Substitutions in a nanobody against a sterol-binding protein

Target, a sterol-binding protein from Gammaproteobacteria: MTTQELIDALIPAVDKFGGFPSSVKFKIGDASVIHVHNKEVVAEDKDASCTITMSLDTMKEIMAGETDAMSAVMEGDVEVEGDTSVAVSVQGLF

Starting nanobody, numbered sequentially along the chain: QVQLQESGGGLVQAGGSLRLSCTTSGFIFSLYSLSWFRQAPGEEREFVGAIRPYGGRTYYADSVKGRFTISRDNAKNTFYLQMNSLKTEDTAVYYCAALALFAGRLDSPDGALYWGQGTQVTVSS

Predicted complex (target, then binder):
């Protein structure tokens, strides 16, 4: 699974959610950095109000329904840095 | 261009079986949760069941649990609904839907990004 494949799947999800007025950066696995602001989804490592970090395996477990995003944060499998109120709005993607 | 197309609907007697297929293109099938919904005339779309990616969990409405089985074949970009022990109450148009990435809720039509055109299932007594 490539960074571009993730971006292509995120674009319609972000659009349906209505976008993010505060910027969010997703760091997934070793190679994927995705910046989201409003409805723009790009593979750029730029400053964001909130950064969400997880392994690729953790992302797959959430997607499979083997865990949920909140449990993963509580267990330390998903790290949230920056403005936590922005992280709450990200739950609309989950 | 994203496409979902249902097939396999038809007329069947109560107690019989049907298998619906949903063939997809234009998105990376293995990343999406997929749901079946159904709609009888004059009713709202009703959740039937769903399957998450990566060998993930399946979910079923109580009204179909034990009778219907959902599966997916990532190699064929195809999503299936096996319907056994059909009842007249199962008569509806059946729709497949692809849900948003990370969708937390699979049982609401509002979560669907993409819809098929529907296939009619008619169960006669």
């Amino acid at each position: 699974m490539t960074t571009q494949e993730l971006i292509d799947a995120l674009i319609p999800a972000v659009d349906k959610f209505g976008g993010f007025p505060s910027s969010v950066k997703f760091k997934i696995g070793d190679a994927s950095v995705i910046h989201v602001h409003n409805k723009e989804v790009v593979a750029e490592d730029k400053d964001a109000s909130c950064t969400i970090t997880m392994s690729l395996d953790t992302m797959k477990e959430i997607m499979a329904g083997e865990t949920d995003a909140m449990s993963a944060v509580m267990e330390g499998d998903v790290e949230v840095e920056g403005d936590t109120s922005v992280a709450v709005s990200v739950q609309g993607l989950f | 261009q994203v496409q979902l197309q249902e097939s396999g609907g038809g007329l069947v007697q109560a107690g019989g079986s049907l298998r619906l297929s949903c063939t997809t293109s234009g998105f990376i099938f293995s990343l999406y949760s997929l749901s079946w919904f159904r709609q009888a005339p004059g009713e709202e779309r009703e959740f039937v069941g769903a399957i998450r990616p990566y060998g993930g969990r399946t979910y079923y409405a109580d009204s179909v649990k034990g009778r219907f089985t959902i599966s997916r074949d990532n190699a064929k970009n195809t999503f299936y609904l096996q319907m056994n022990s059909l009842k007249t109450e199962d008569t509806a148009v059946y729709y497949c839907a692809a849900l948003a990435l990370f969708a937390g809720r699979l049982d609401s039509p509002d979560g669907a990004l993409y819809w098929g055109q529907g296939t009619q299932v008619t169960v006669s007594s």

All structures and effects on binding described here were computed predictions rather than measurements.

1. The first candidate carried R52T in the binder's CDR2 loop, where Arg52 lay against the target's Met63 and Ala64 and hydrogen-bonded to the Met63 backbone. Introducing R52T was predicted to lower binding sharply, so the starting sequence remained the working design. The complex could not be modeled reliably, which left no new contacts to examine. Threonine may have been too short to replace arginine at the end of this target helix.

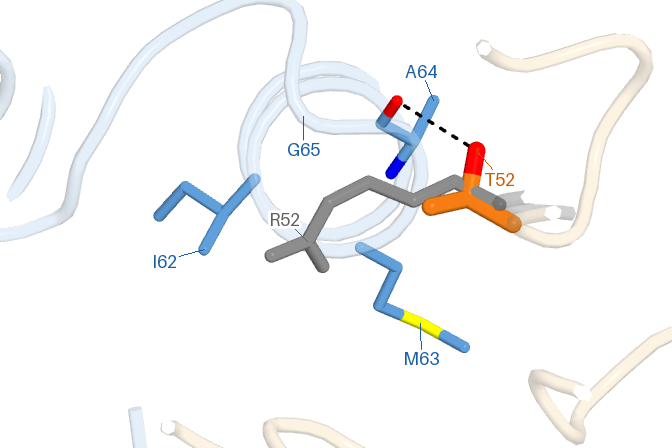
R52T, with the old side chain in gray, the new one in orange, and target residues Ile62, Met63, Ala64 and Gly65 in blue. Throughout, dashed lines are the polar contacts of just the one model drawn; some don't hold up in repeat predictions, and the text doesn't count them.

2. Y54W enlarged a CDR2 ring that rested on the target's Lys60 and Met63. As a result of the substitution, predicted affinity fell steeply, and the candidate was dropped. Tryptophan kept both partners and also reached the target's Met1, so no lost contact explained the result. The bulkier ring may have fitted the helix surface less well.

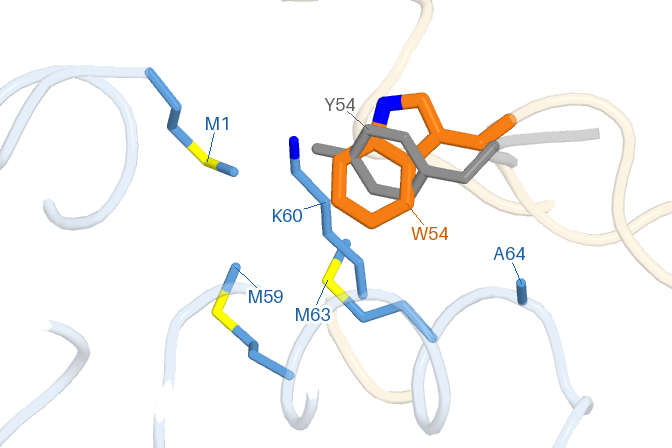
Y54W beside target residues Met1, Lys60 and Met63.

3. L101D placed a negative charge in CDR3, where Leu101 had nestled among the target's Ala9, Leu10 and Met63. It rendered the binder less potent in the prediction and was not kept. Aspartate only grazed the target's Leu93 and Phe94, while binder Arg52 lost its packing against target Met63, and binder Phe102 its contact with target Met59. A carboxylate is costly to strip of water, and this nonpolar patch probably offered nothing in return.

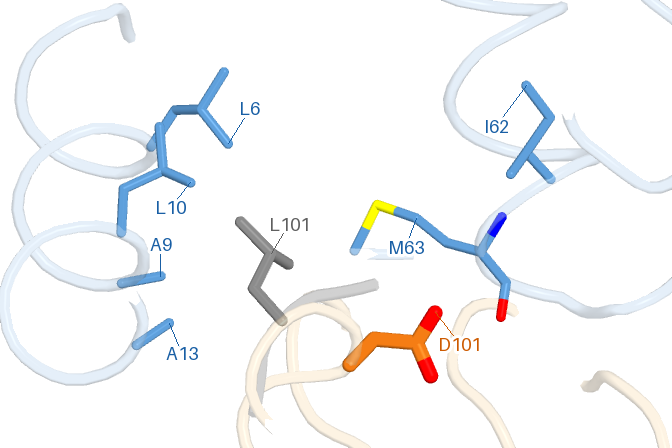
L101D among target residues Ala9, Leu10 and Met63.

4. This candidate combined L31A in CDR1 with L101M. Leu31 had touched the target's Met1 and Met63, and Leu101 its Ala9, Leu10 and Met63. The modeled complex suggested that the pair loosened binding relative to the working design, which stood unchanged. Ala31 hardly reached its former partners, Met101 exchanged target Leu10 for Met59, and binder Arg52 no longer packed against target Met63. Either substitution could have disturbed the nonpolar fit.

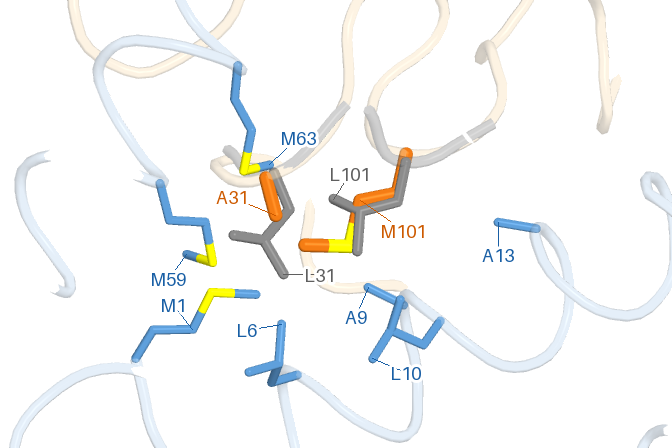
L31A and L101M with target residues Met1, Ala9, Leu10, Met59 and Met63.

5. Y54R replaced the ring lying on the target's Lys60 and Met63 with a flexible, positively charged chain. The Y54R variant lost much of its predicted affinity and was set aside. No dependable arrangement of the complex emerged. Plausibly, arginine covered the methionine less well than a ring did and brought a like charge close to the lysine.

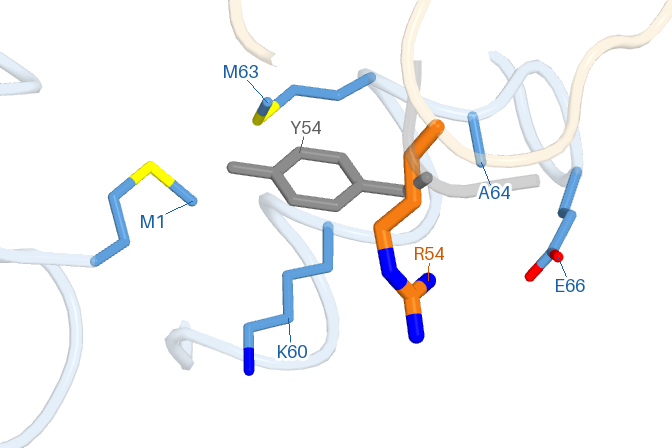
Y54R near target residues Lys60, Met63 and Glu66.

6. P53A in CDR2 was paired with G104A in CDR3. Pro53 had rested on the target's Met63, whereas Gly104 only brushed its Phe94. Introducing both was predicted to lower binding greatly, and neither was carried forward. Each alanine made only glancing contact. Binder Tyr54 gained target Ala64, but binder Arg52 lost its packing and hydrogen bond with target Met63, and the backbone hydrogen bond between binder Arg57 and target Ala64 disappeared. CDR2 seemed to have shifted, although the penalty could not be assigned to that shift or to either substitution alone.

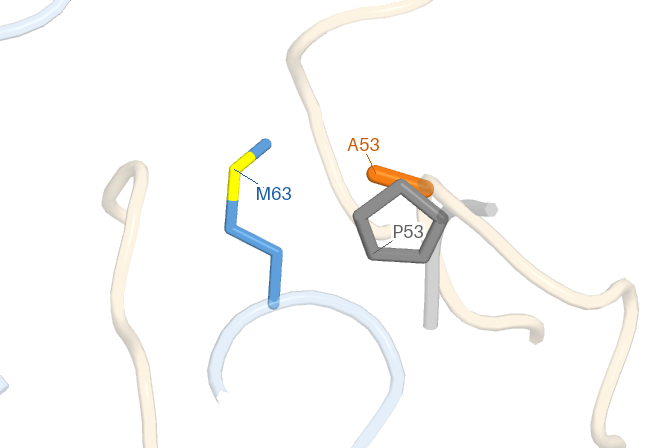
P53A next to target residue Met63.

7. I28T changed a CDR1 isoleucine that leaned on the target's Glu5. As a result, computed affinity increased, and this candidate became the working design. Thr28 touched the same glutamate, so the contacts alone did not explain the gain. A small polar side chain may have been a better neighbor for a charged residue than a purely nonpolar one.

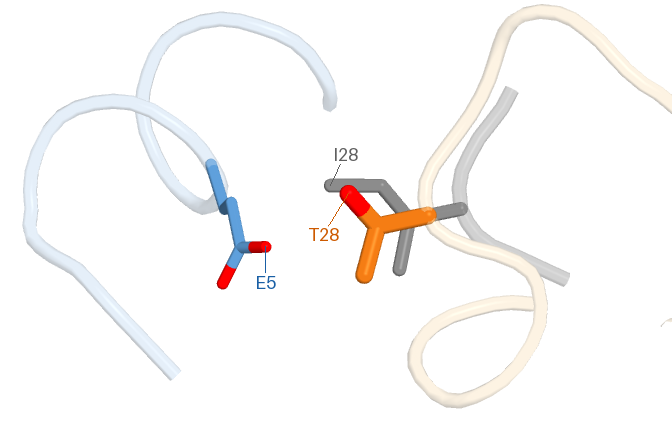
I28T next to target residue Glu5.

8. Y54F removed the hydroxyl from the ring that contacted the target's Lys60 and Met63. It rendered the modeled binder more potent and joined I28T in the working design. Phenylalanine retained both contacts. Taken with the tryptophan and arginine results, this suggested a site suited to a nonpolar ring of modest size, with little use for a polar tip.

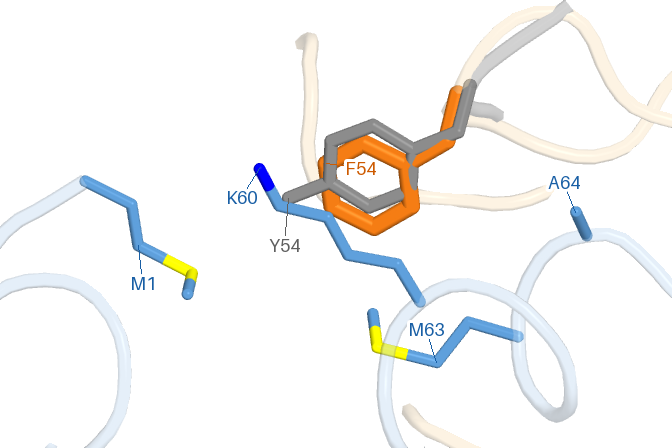
Y54F beside target residues Lys60, Met63 and Ala64.

9. L101I exchanged leucine for its isomer at the patch formed by the target's Ala9, Leu10 and Met63. The modeled complex suggested tighter binding than in the working design, and the substitution was adopted. Isoleucine had the same partners. Because it branches closer to the backbone, it may have fitted between the two target helices more snugly or restrained the binder's loop.

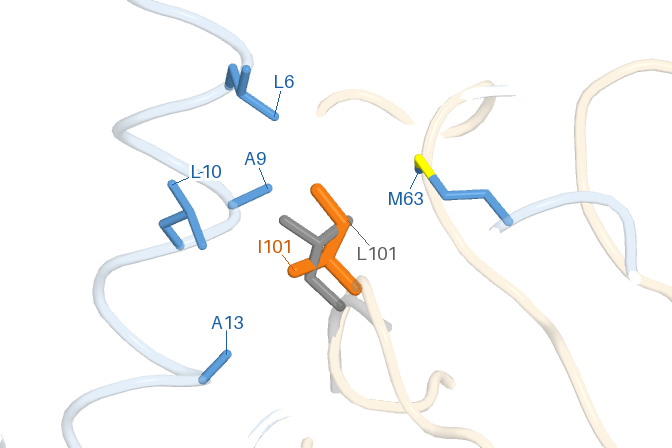
L101I among target residues Ala9, Leu10 and Met63.

10. R52T was tried again, now alongside Thr28, Phe54 and Ile101. Arg52 still touched the target's Met63 and Ala64 and bonded to the Met63 backbone. The R52T variant lost predicted affinity, so arginine stayed. Threonine contacted target Ala64 and hydrogen-bonded to its backbone, but gave up Met63, and binder Arg57 lost its own backbone bond to Ala64. The new bond apparently did not compensate for the shorter reach.

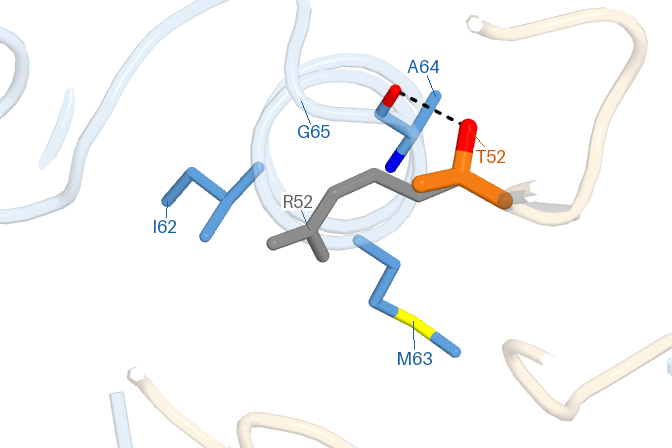
R52T with target residues Ile62 through Gly65.

11. G104S added a small polar side chain where glycine had scarcely met the target's Phe94. Introducing it was predicted to leave binding essentially intact, and the working design kept glycine. Serine formed a hydrogen bond to the backbone of Phe94, the target's last residue. Such a bond at a chain end may simply have replaced one to water, with little net benefit.

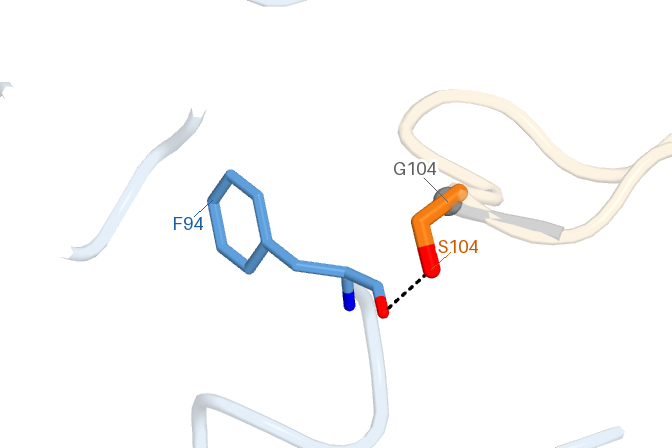
G104S next to target residue Phe94.

12. P53I put a branched side chain in place of the proline that sat against the target's Met63. As a result, expected affinity decreased markedly, and the candidate was discarded. The placement of the binder was too uncertain for contacts to be read. Isoleucine may have been too bulky for this part of CDR2.

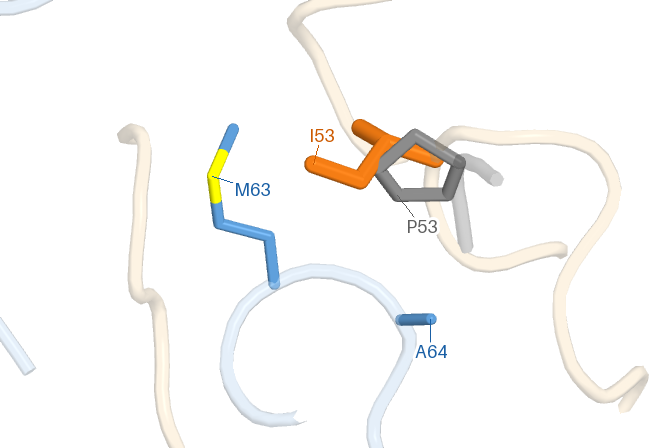
P53I near target residues Met63 and Ala64.

13. P53A was next combined with L113V in CDR3. Pro53 had contacted the target's Met63, and Leu113 its Pro12 and Lys16. Together the substitutions rendered the binder more potent in the prediction, and both entered the working design. Val113 kept leucine's partners, and binder Tyr114 now reached target Pro12. Ala53 only skimmed target Met63, binder Arg52 left that methionine and gained target Gly65, and binder Phe54 gained target Ala64. The hydrogen bonds from binder Arg52 and Arg57 vanished just as in candidate 6, so they were apparently dispensable. This comparison alone could not divide the credit between the substitutions.

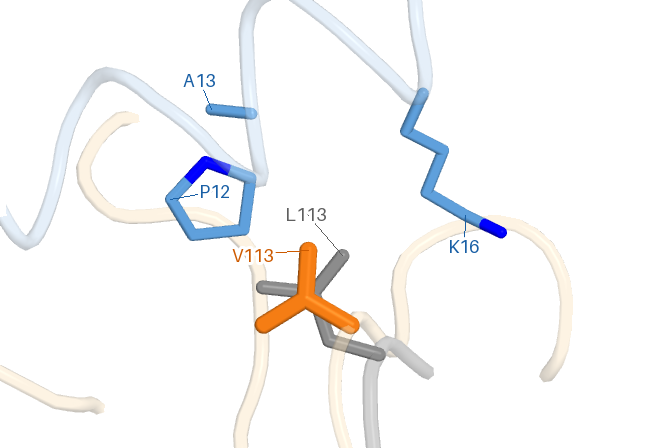
L113V beside target residues Pro12, Ala13 and Lys16.

14. R52S shortened the arginine that now lay along the target's Ala64 and Gly65. The modeled complex suggested much looser binding than in the working design, and arginine was retained. Serine touched Ala64 and hydrogen-bonded to its backbone but did not reach Gly65. Binder Ala53 settled onto target Met63, while binder Phe54 lost target Ala64. As with threonine, a short hydroxyl side chain seemed a poor substitute for arginine's length or charge.

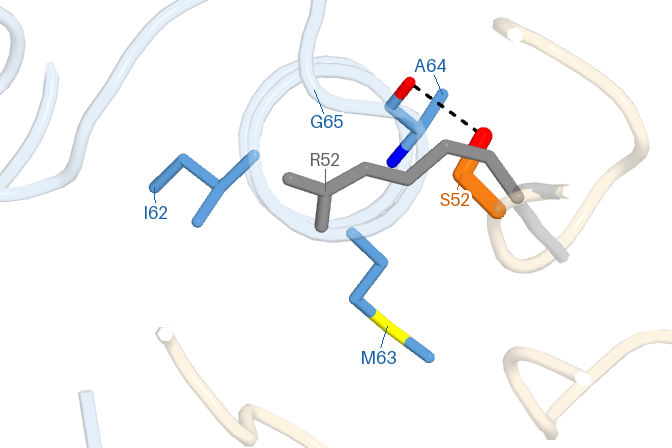
R52S with target residues Ile62 through Gly65.

15. I101L restored leucine where Ile101 contacted the target's Ala9, Leu10 and Met63. The I101L variant lost computed affinity, so isoleucine remained. The partners were again unchanged and offered no explanation. Still, the exchange had now favored isoleucine in both directions and in different backgrounds, which pointed to side-chain shape.

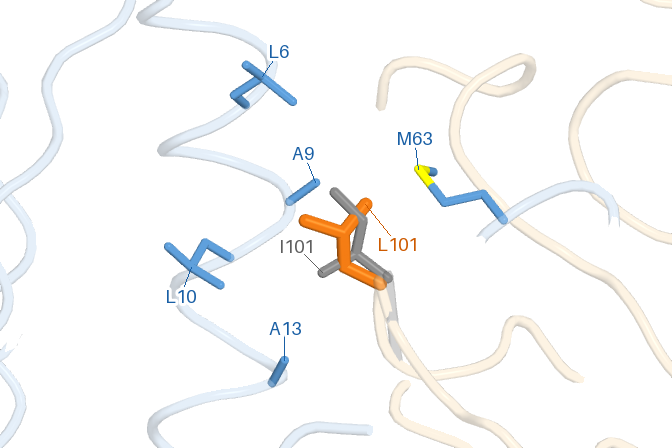
I101L among target residues Ala9, Leu10 and Met63.

16. V113T swapped a methyl group for a hydroxyl on the valine that touched the target's Pro12 and Lys16. Introducing it was predicted to lower binding substantially, and it was rejected. Threonine held Pro12 but lost Lys16. Binder Tyr114 and Phe54 lost target Pro12 and Ala64 respectively, although binder Leu31 gained target Ala9 and Met63, and binder Ala53 also met that methionine. Since threonine and valine are similar in shape, polarity was the likely cause: a proline ring and the hydrocarbon stem of a lysine suit a nonpolar partner.

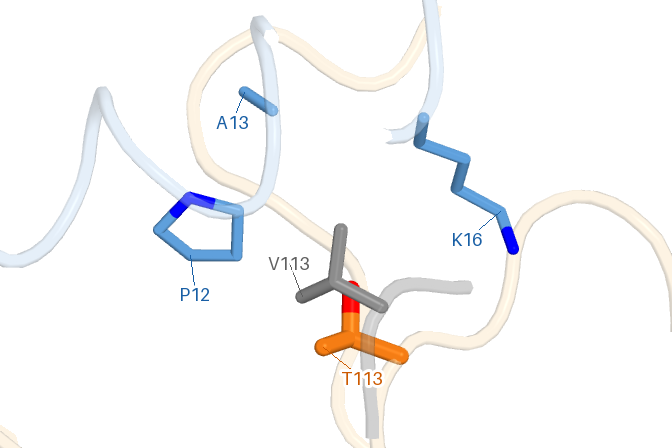
V113T beside target residues Pro12, Ala13 and Lys16.

17. F102H altered the CDR3 ring that sat among the target's Leu10, Met59, Met63 and Phe94. As a result, predicted affinity dropped heavily, and phenylalanine was kept. Histidine retained only Phe94, and binder Phe54 and Tyr114 again lost target Ala64 and Pro12. New contacts from binder Leu31 to target Ala9 and Met63, and a hydrogen bond from binder Arg52 to the target's Ile62 backbone, did not make up the difference. The smaller, polar ring probably could not fill this hydrophobic pocket.

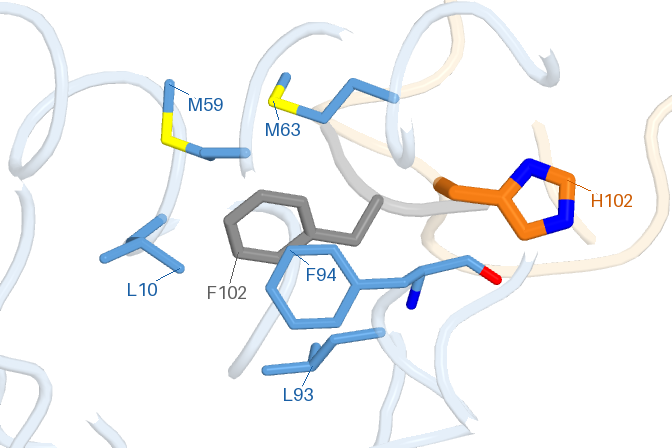
F102H among target residues Leu10, Met59, Met63 and Phe94.

18. V113L returned leucine to the position facing the target's Pro12 and Lys16, leaving binder Ala53 in place. It rendered the modeled binder less potent, so valine stayed. Leucine touched both partners, but binder Tyr114 lost target Pro12. This isolated a benefit from valine, whose compactness may have let the neighboring tyrosine approach the helix. The separate effect of P53A remained unknown.

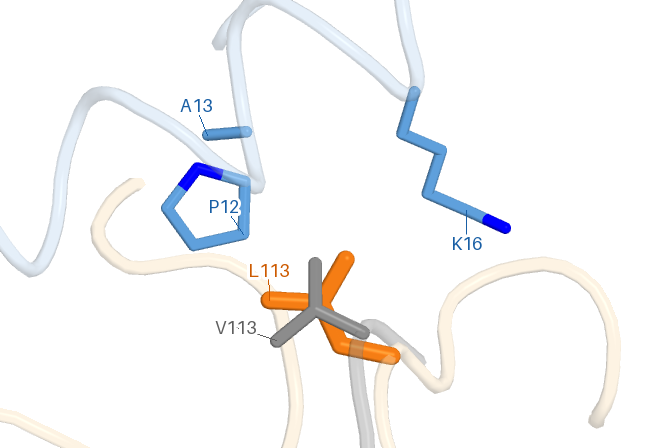
V113L beside target residues Pro12, Ala13 and Lys16.

19. R57N in CDR2 was combined with I101L. Arg57 made only marginal contact with the target's Ala64 and Gly65, while Ile101 lay against its Ala9, Leu10 and Met63. The modeled complex suggested that the pair loosened binding, and the working design was unchanged. Asn57 hydrogen-bonded to the backbone of target Ala64, and Leu101 kept isoleucine's partners. I101L had been unfavorable alone and may have accounted for the loss, which the asparagine did not overcome.

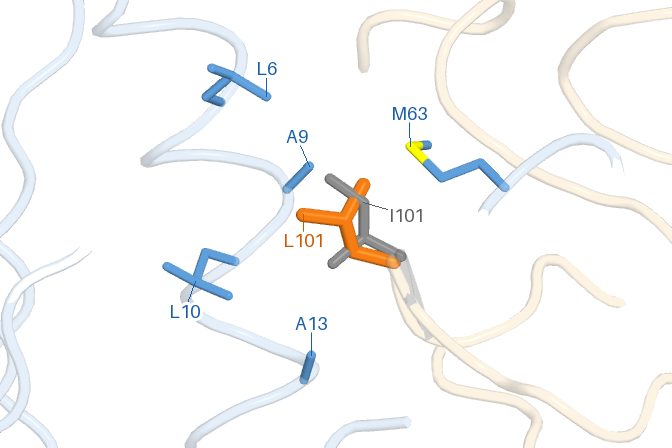
I101L with target residues Leu6, Ala9, Leu10, Ala13 and Met63.

The best design overall was candidate 13, which carried I28T, P53A, Y54F, L101I and L113V. It was predicted to bind far better than the starting nanobody, and its interface was modeled with confidence.

Its sequence was: QVQLQESGGGLVQAGGSLRLSCTTSGFTFSLYSLSWFRQAPGEEREFVGAIRAFGGRTYYADSVKGRFTISRDNAKNTFYLQMNSLKTEDTAVYYCAALAIFAGRLDSPDGAVYWGQGTQVTVSS

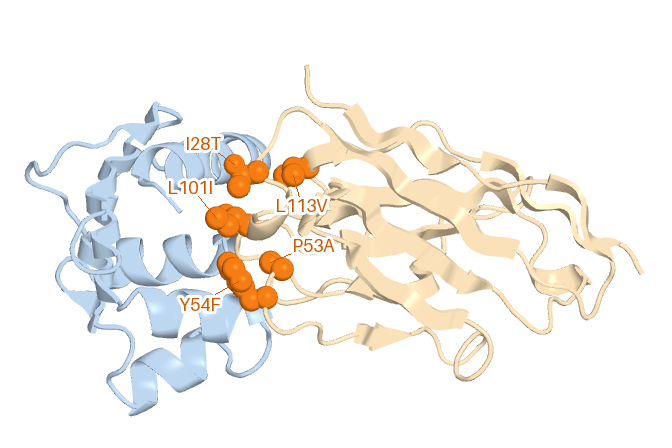
The whole final complex, with the target in pale blue, the binder in pale orange, and the side chains that differ from the start as orange spheres.

The predictions favored a binder that covered the target's nonpolar helical surface with closely fitting hydrophobic side chains. In CDR3, Ile101 met the target's Ala9, Leu10 and Met63, and Phe102 met its Leu10, Met59, Met63 and Phe94. Compact Val113 was preferred against target Pro12 and Lys16, with binder Tyr114 alongside and the backbones of binder Asp110 and Ala112 hydrogen-bonded to that lysine. In CDR2, the predictions favored a long arginine at 52, a small residue at 53 and a plain phenyl ring at 54. In CDR1, they preferred threonine to isoleucine at 28, beside target Glu5.

The predictions disfavored charge at binder positions 54 and 101, polar replacements at 102 and 113, extra bulk at 53, 54 and 113, and short side chains at 52. New hydrogen bonds to the target's backbone never came with a predicted improvement, whereas small adjustments of shape and polarity at existing contacts repeatedly did.